The starting design is a 70-residue minibinder set against histidinol-phosphate aminotransferase from Pseudomonadota. Every structure and binding outcome here comes from computation, not experiment.

Target sequence: MKFRSTLAQLRAFDPPAALRDTTRPLLNLALNENSLGSSPAVAAAVAAALPQLHRYPPTFSDALRQALARRHGVAADRFLVGNGIFELLGLITQAFVAEGDEVVIPTPSFGWYAISARAAGARIVAVPLAAHAIDLDAVAAAVTPATRLVWLCNPHNPMGSLVAAGAIRRLLERLPADVAVVLDEAYAEYARPADLPDSAHWIDEHPNLIVLRTFSKAFGLAGLRVGYAIASPPAVRELGKLKSPPNVNSLAQVAALAALGDEDFLRRSVATVHEAARAYPGFCASRGLGYVPTHANFVMIDLGQDGDAAATEFLRQGIVIRSGSEIGLPSWIRVTLGLEHENRRVFELIDTLLAARRDGAAH

Starting design: MEKLTLNEAYELFRKEFIEFYEEYLDEDLDPRDAPYGITSPILKDEDGNDYIEVAFYAPKAERTIRVYLK

The predicted pose of the binder on its target:
Amino acid sequence: MKFRSTLAQLRAFDPPAALRDTTRPLLNLALNENSLGSSPAVAAAVAAALPQLHRYPPTFSDALRQALARRHGVAADRFLVGNGIFELLGLITQAFVAEGDEVVIPTPSFGWYAISARAAGARIVAVPLAAHAIDLDAVAAAVTPATRLVWLCNPHNPMGSLVAAGAIRRLLERLPADVAVVLDEAYAEYARPADLPDSAHWIDEHPNLIVLRTFSKAFGLAGLRVGYAIASPPAVRELGKLKSPPNVNSLAQVAALAALGDEDFLRRSVATVHEAARAYPGFCASRGLGYVPTHANFVMIDLGQDGDAAATEFLRQGIVIRSGSEIGLPSWIRVTLGLEHENRRVFELIDTLLAARRDGAAH
Amino acid sequence: MEKLTLNEAYELFRKEFIEFYEEYLDEDLDPRDAPYGITSPILKDEDGNDYIEVAFYAPKAERTIRVYLK
């Protein structure tokens, strides 16, 4: 039995030990989940769907695609519903990337862009961030005749930064039309609407643009594994060839549809995150902590001490956060923005860590 | 010319950050545009001297200070 040689360059996902330990209650602020929960309309819609669990779901999520069309103001044939963005990442890479092709990735970014590129046997062209934001000029300069795919996460994971919509549009005008550009907008609901690209309508002028959106973050449906791509009708058809047709479950489809209809929950979800983010500038300034202002539901903070040790101390206190060590920022942490009392616990723990640093330095 | 311990450099960062924050804070701005600061890792100049950069950003201002280490 011979595996493909590309697998030797991959590591199996090994979840953090803290997430595997189910024997104690933990506050998980590491995965950018929605601490507000999900819309009450979702619970009602899911309950109504339970009698039909013995039936396959609508194959291409037609009702959800029609609702997305109304929300985005474009035709329904522009949408592909997936089993979360993770499925759509894999489909896009499979559709555009052959072994030896180049994939341009601003670095650090969401780790699965690189993982799917490596699984395809691609050459990753890493483009360093500039001032903790995507460097769109450097991205353009990295494109060669071998380039098949460019990833842009905006708002950016893990930094939370946002690049100007006009700069993204200029990039699309500069790039070859045969290079696929994926704009991952998983955190778009948290950004100011005026700061975002009109990305769904830009596809008419730039058919090589593919936009990713999710129900996992602002809509609070992370556990149902539902997201979507917005793309040209030819791109939707080609990507559709690679799907396992009935793979978006019925509960996910009815939940997503219900969530789209609950504007009050979405507004409250976003407001909760904005309120949490509002507290960070003054907190960081008064303590001398570097941080990146966020347009997402998480924040990167430079603690000036080992991020892995900080994460261990947070875990000892029952809170899971993300150390920056795996993304080349070993003194940084990433923390999901949550409810007021959850954020207060984070601030108190940071203050404890800062006090311990001062005591240790004195000795 | 003047060299600081790393702890002294972080105290300088804290002091400069508070001053920069108070000078450039604008209550009409979105909190995401509030003034902020960043420190670099330890770097070396052409002569092998250790330093960090401390940088501050606001919509109408930036400032970078090179802080040499003992």

The binder's first helix lays F13, F17, I18 and Y21 along the target's helix and loop from P281 to G290. The following binder loop offers D30 and D33 to target R192. In the binder's first strand, G37 pairs backbone to backbone with target Y291, I38 rests against target H132 and W332, and T39 hydrogen-bonds to target D302. All substitutions are in the binder, and each variant is compared with its parent, the best design so far.

Q: Should I38T be considered a gain-of-binding variant?

A: Yes, the predicted gain is large. Threonine keeps this strand position against target H132 and W332, and its hydroxyl adds a hydrogen bond to H132. The neighbouring binder T39 also gains a backbone hydrogen bond to target D302. A smaller, polar side chain seems to suit this partly polar spot. I38T is carried forward.

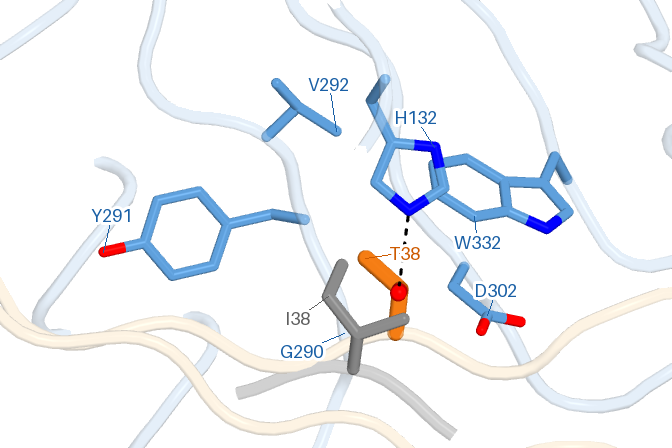
I38T near target H132, D302 and W332, with the old side chain gray, the new one orange and target residues blue. Each close-up shows one of several predicted models, with close polar atoms joined by dashes; the text counts only contacts that most of the models share.

Q: Give me a call on Y57F, in the third strand: keep, cut, or indifferent?

A: Cut; predicted binding worsens. Both rings touch target A131, so the contacts do not explain why removing the hydroxyl matters.

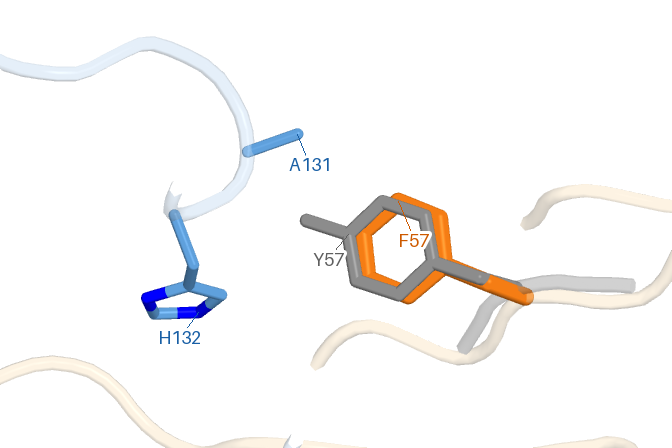
Y57F beside target A131 and H132.

Q: Is pairing N7D with I18R in the first helix harmful or helpful?

A: Harmful, the prediction suggests. D7 forms a salt bridge with target R357 where asparagine had no stable contact, while R18 trades packing against target G288 for a hydrogen bond to the backbone of target S286. The new polar contacts may not repay the cost of shedding water and losing packing, but neither substitution is tested alone.

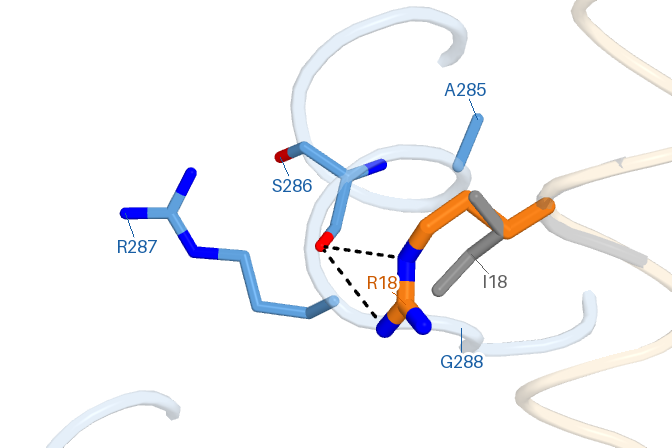
I18R beside target A285 through G288.

Q: Is it correct to say that F13G outperforms the parent?

A: No, it is predicted to underperform badly. The phenylalanine ring reaches from the first helix to cover target G290, and with glycine the binder cannot be placed reliably. Losing the ring probably removes a close fit against the target backbone, and glycine may also loosen the helix.

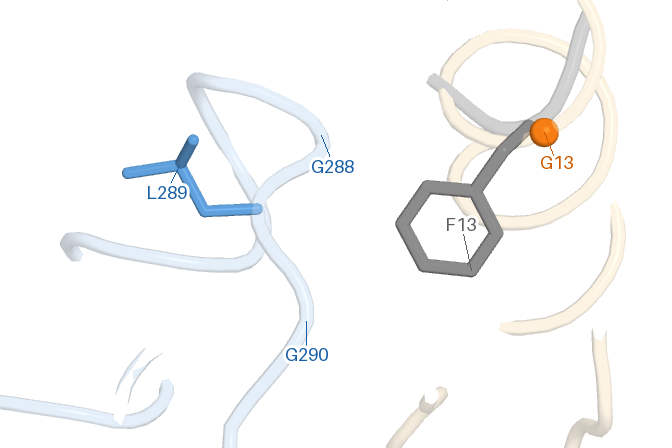
F13G beside target G288, L289 and G290.

Q: Does P41E, in the loop after the first strand, count as a gain of binding?

A: No, the modelled loss is large. Proline nestles against target L329 and P330, whereas glutamate only grazes target G328. This nonpolar patch likely prefers a compact, rigid ring to a flexible, charged chain.

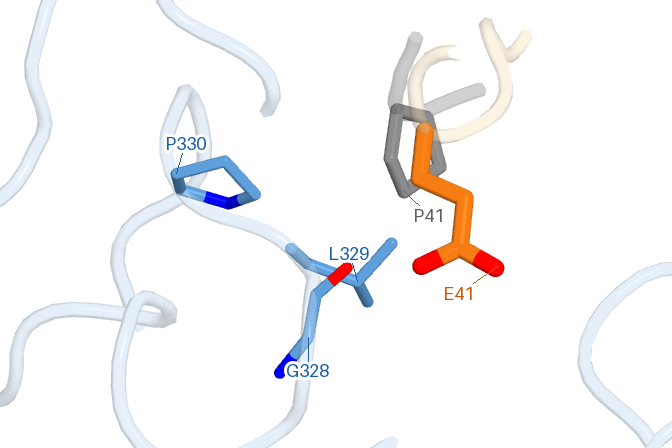
P41E beside target G328, L329 and P330.

Q: What is the call on P35F, just before the first strand: keep, cut, or indifferent?

A: Cut; computed binding worsens sharply. The backbone hydrogen bond to target Y291 survives, but other contacts shift. Despite some gains, binder T39 loses its backbone bond to target D302 and binder Y57 leaves target A131. Proline may help by setting the path into the strand.

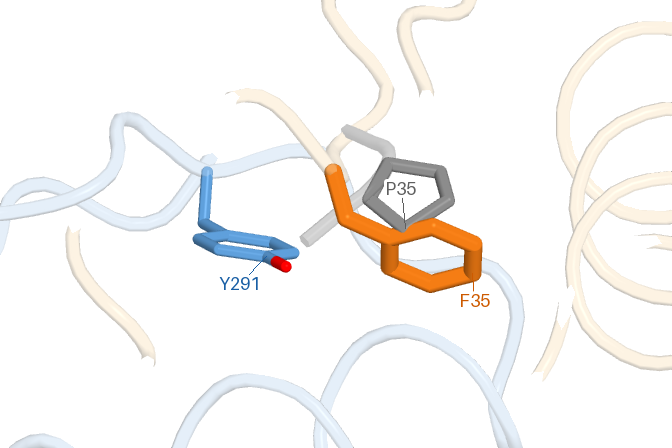
P35F beside target Y291.

Q: Are Y10E and Y36H together harmful or helpful?

A: Very harmful, by prediction. In the first helix, E10 exchanges tyrosine's packing against target G304 for a salt bridge with target R357. In the strand, H36 still touches target Y291 and P293. Elsewhere, binder T38 loses its hydrogen bond to target H132, and binder D30 its salt bridge to target R192. Either substitution could be responsible.

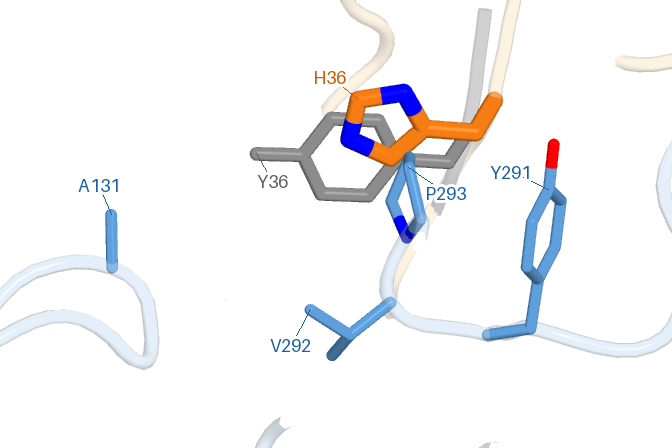
Y36H near target Y291, V292 and P293.

Q: Is it correct that E11N with I65Y outperforms the parent?

A: Yes, it is expected to bind better. In the first helix, N11 hydrogen-bonds to target R357, where glutamate had no lasting contact. Position 65, in the fourth strand, makes no stable target contact before or after. The new bond is a plausible explanation, though an indirect effect of Y65 cannot be excluded. Both substitutions are carried forward.

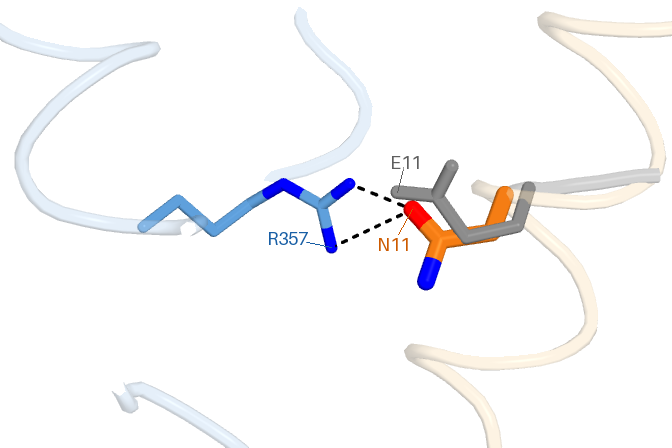
E11N beside target R357.

Q: Should T39I, in the first strand, be considered a gain-of-binding variant?

A: No, predicted binding falls steeply. Threonine bonds through its backbone to target D302 and W332, and through its hydroxyl to D302. Isoleucine loses these bonds and merely brushes the surface. Its bulk may push the strand away, and new bonds from binder Y10 to target D302 and S331 do not compensate.

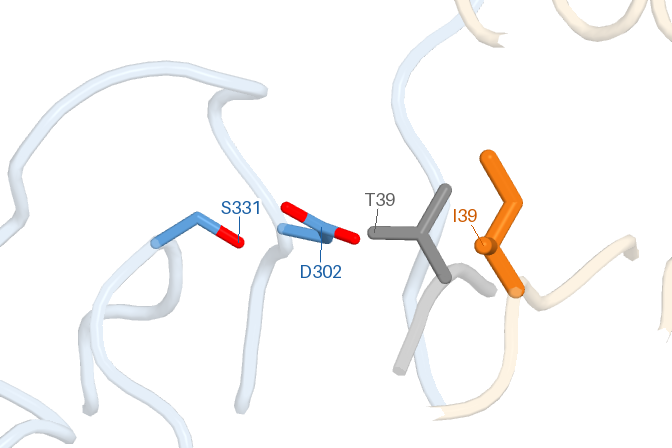
T39I beside target D302 and S331.

Q: And T39V: keep, cut, or indifferent?

A: Cut; modelled binding worsens, though less than with isoleucine. Valine is close to threonine in shape, yet it too loses the bonds to target D302 and W332, and binder P41 comes off target L329 and P330. This suggests that the hydroxyl helps seat the whole segment.

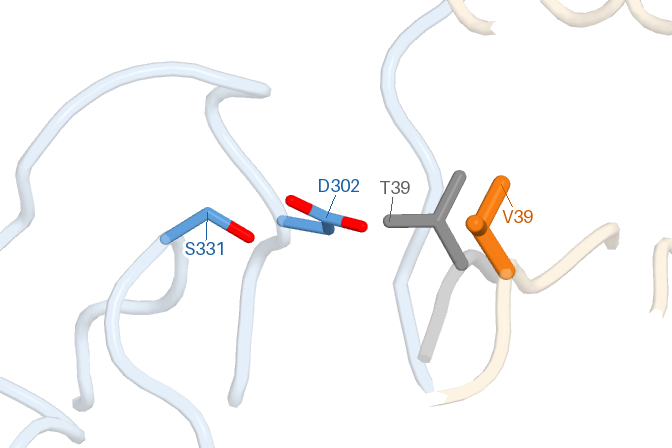
T39V beside target D302 and S331.

Q: Is P31Y, in the loop after the first helix, harmful or helpful?

A: Helpful, according to the prediction. Proline touches target R278, while tyrosine covers both R278 and A277, and binder A34 settles against target P281. The broad ring probably makes fuller use of this target helix. P31Y joins the parent.

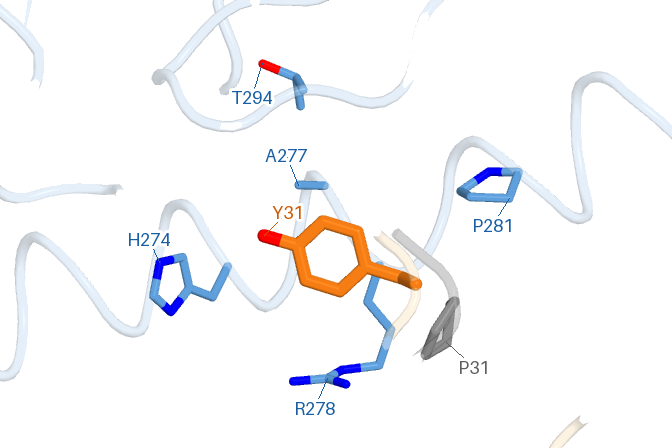
P31Y near target A277, R278 and P281.

Q: Is it fair to say that D30L with Y57F outperforms the parent?

A: No, it is predicted to underperform. Leucine cannot keep D30's salt bridge to target R192, and binder D33, in the same loop, loses its bridge too. F57 still touches target A131. The lost charge pairing probably hurts, but Y57F is unfavorable alone, so the share due to D30L is unknown.

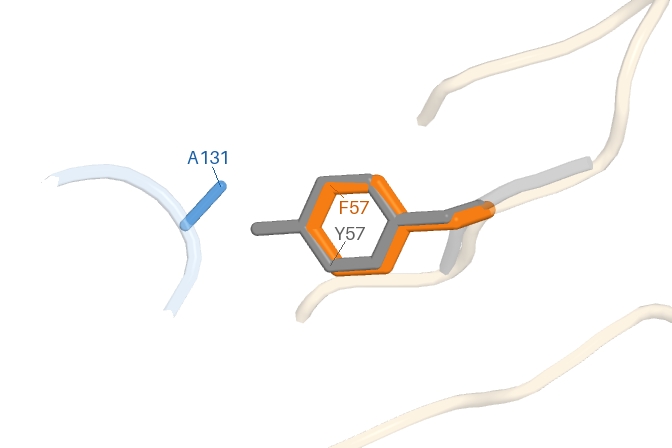
Y57F beside target A131.

Q: Is F17M, in the first helix, a gain-of-binding variant?

A: No, computed binding is about the same. Phenylalanine spans target A285, G288, L289 and Y291, while methionine keeps only G288. The contacts do not explain why this is tolerated. The parent retains F17.

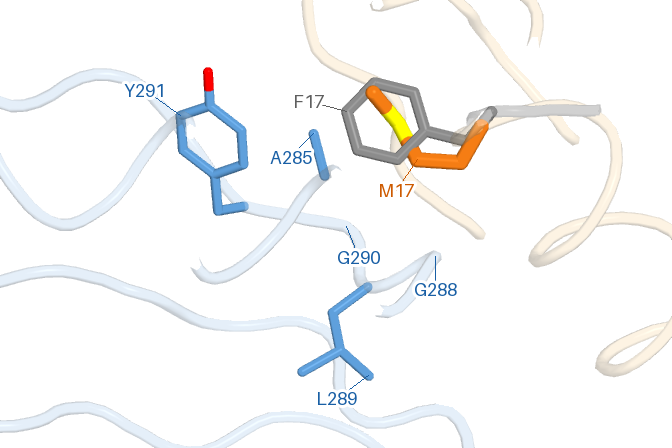
F17M near target A285, G288, L289 and Y291.

Q: Give me a call on Y31D: keep, cut, or indifferent?

A: Cut; expected binding worsens. Aspartate touches target R278 without forming a salt bridge and gives up target A277. Along the loop, binder R32 loses its bond to the backbone of target Y190, and binder D33 its bridge to target R192. Surface coverage seems to count for more here than opposite charge.

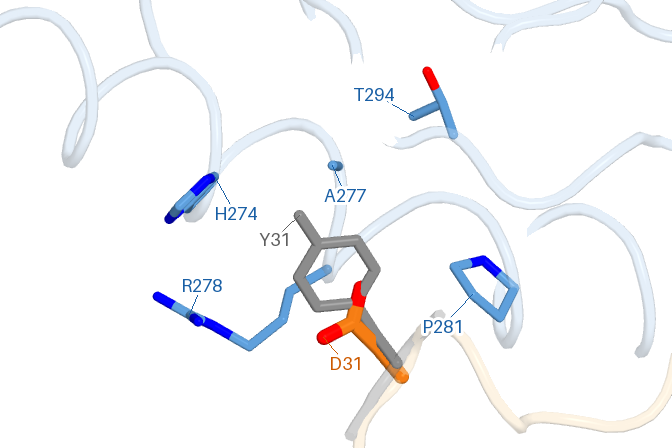
Y31D near target A277 and R278.

Q: Is Y31P combined with T39S harmful or helpful?

A: Harmful, as modelled. Restoring proline gives up target A277, while serine preserves threonine's hydrogen bonds to target D302 and W332. Binder Y21 and A34 also leave target P281, and binder P41 leaves target P330. Undoing P31Y could account for the decline, so serine's own effect remains uncertain.

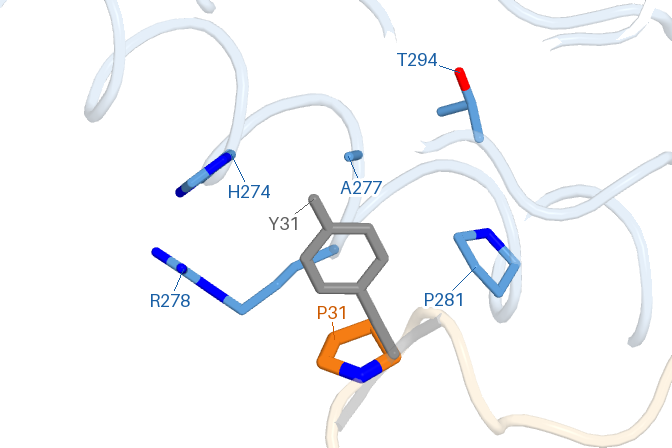
Y31P near target A277, R278 and P281.

Q: Is it correct that F17L with D33E outperforms the parent?

A: No, its predicted binding is weaker. Leucine keeps target G288 and L289 but loses A285 and Y291, while E33 preserves the loop's salt bridge to target R192. Among other losses, binder P35 no longer bonds to target Y291. Since methionine is tolerated with less contact, reduced packing at position 17 is not a sufficient explanation, and either substitution may contribute.

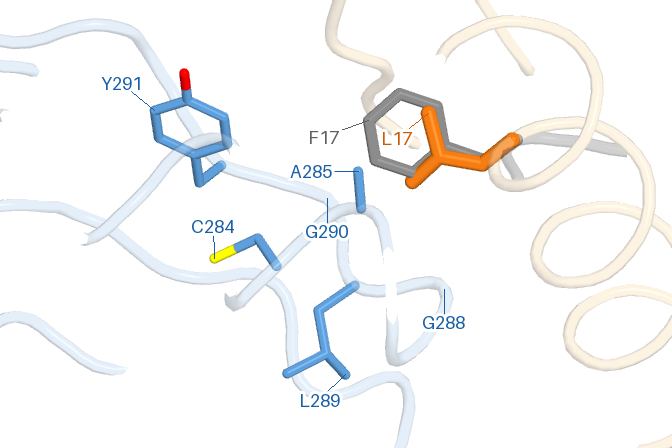
F17L near target A285, G288, L289 and Y291.

The best design overall carries E11N, P31Y, I38T and I65Y. It is predicted to bind far better than the starting design, with a confidently modelled interface.

Final design: MEKLTLNEAYNLFRKEFIEFYEEYLDEDLDYRDAPYGTTSPILKDEDGNDYIEVAFYAPKAERTYRVYLK

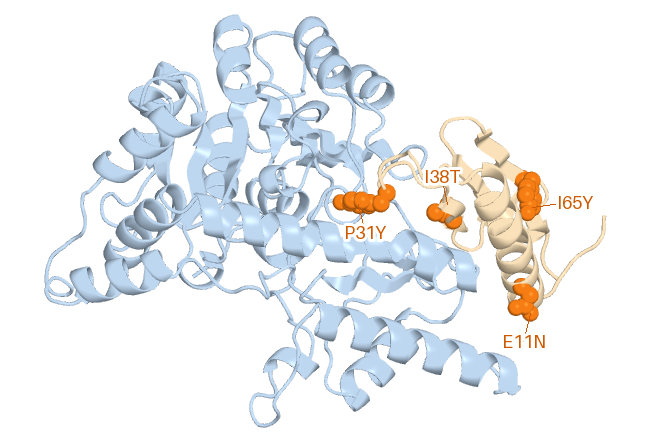
The final complex, with the target pale blue, the binder pale orange and the side chains changed by E11N, P31Y, I38T and I65Y as orange spheres.

For this target, the predictions favor a binder strand paired with target Y291 and carrying small hydroxyl side chains: T38 for target H132 and T39 for target D302. They favor the prolines on either side, binder P35 and P41, along with aromatic rings at binder F13, over target G290, and binder Y31, over target A277 and R278. Binder position 17 accepts phenylalanine or methionine. With less certainty, because the evidence comes from paired substitutions, they favor binder N11 near target R357 together with binder Y65, and keeping the acidic loop facing target R192.

The predictions argue against purely hydrophobic side chains at binder positions 38 and 39, glycine at 13, phenylalanine at 35 or 57, and acids at 31 or 41. They also caution against trusting a new salt bridge alone, since both variants that gain one with target R357 fall behind their parent.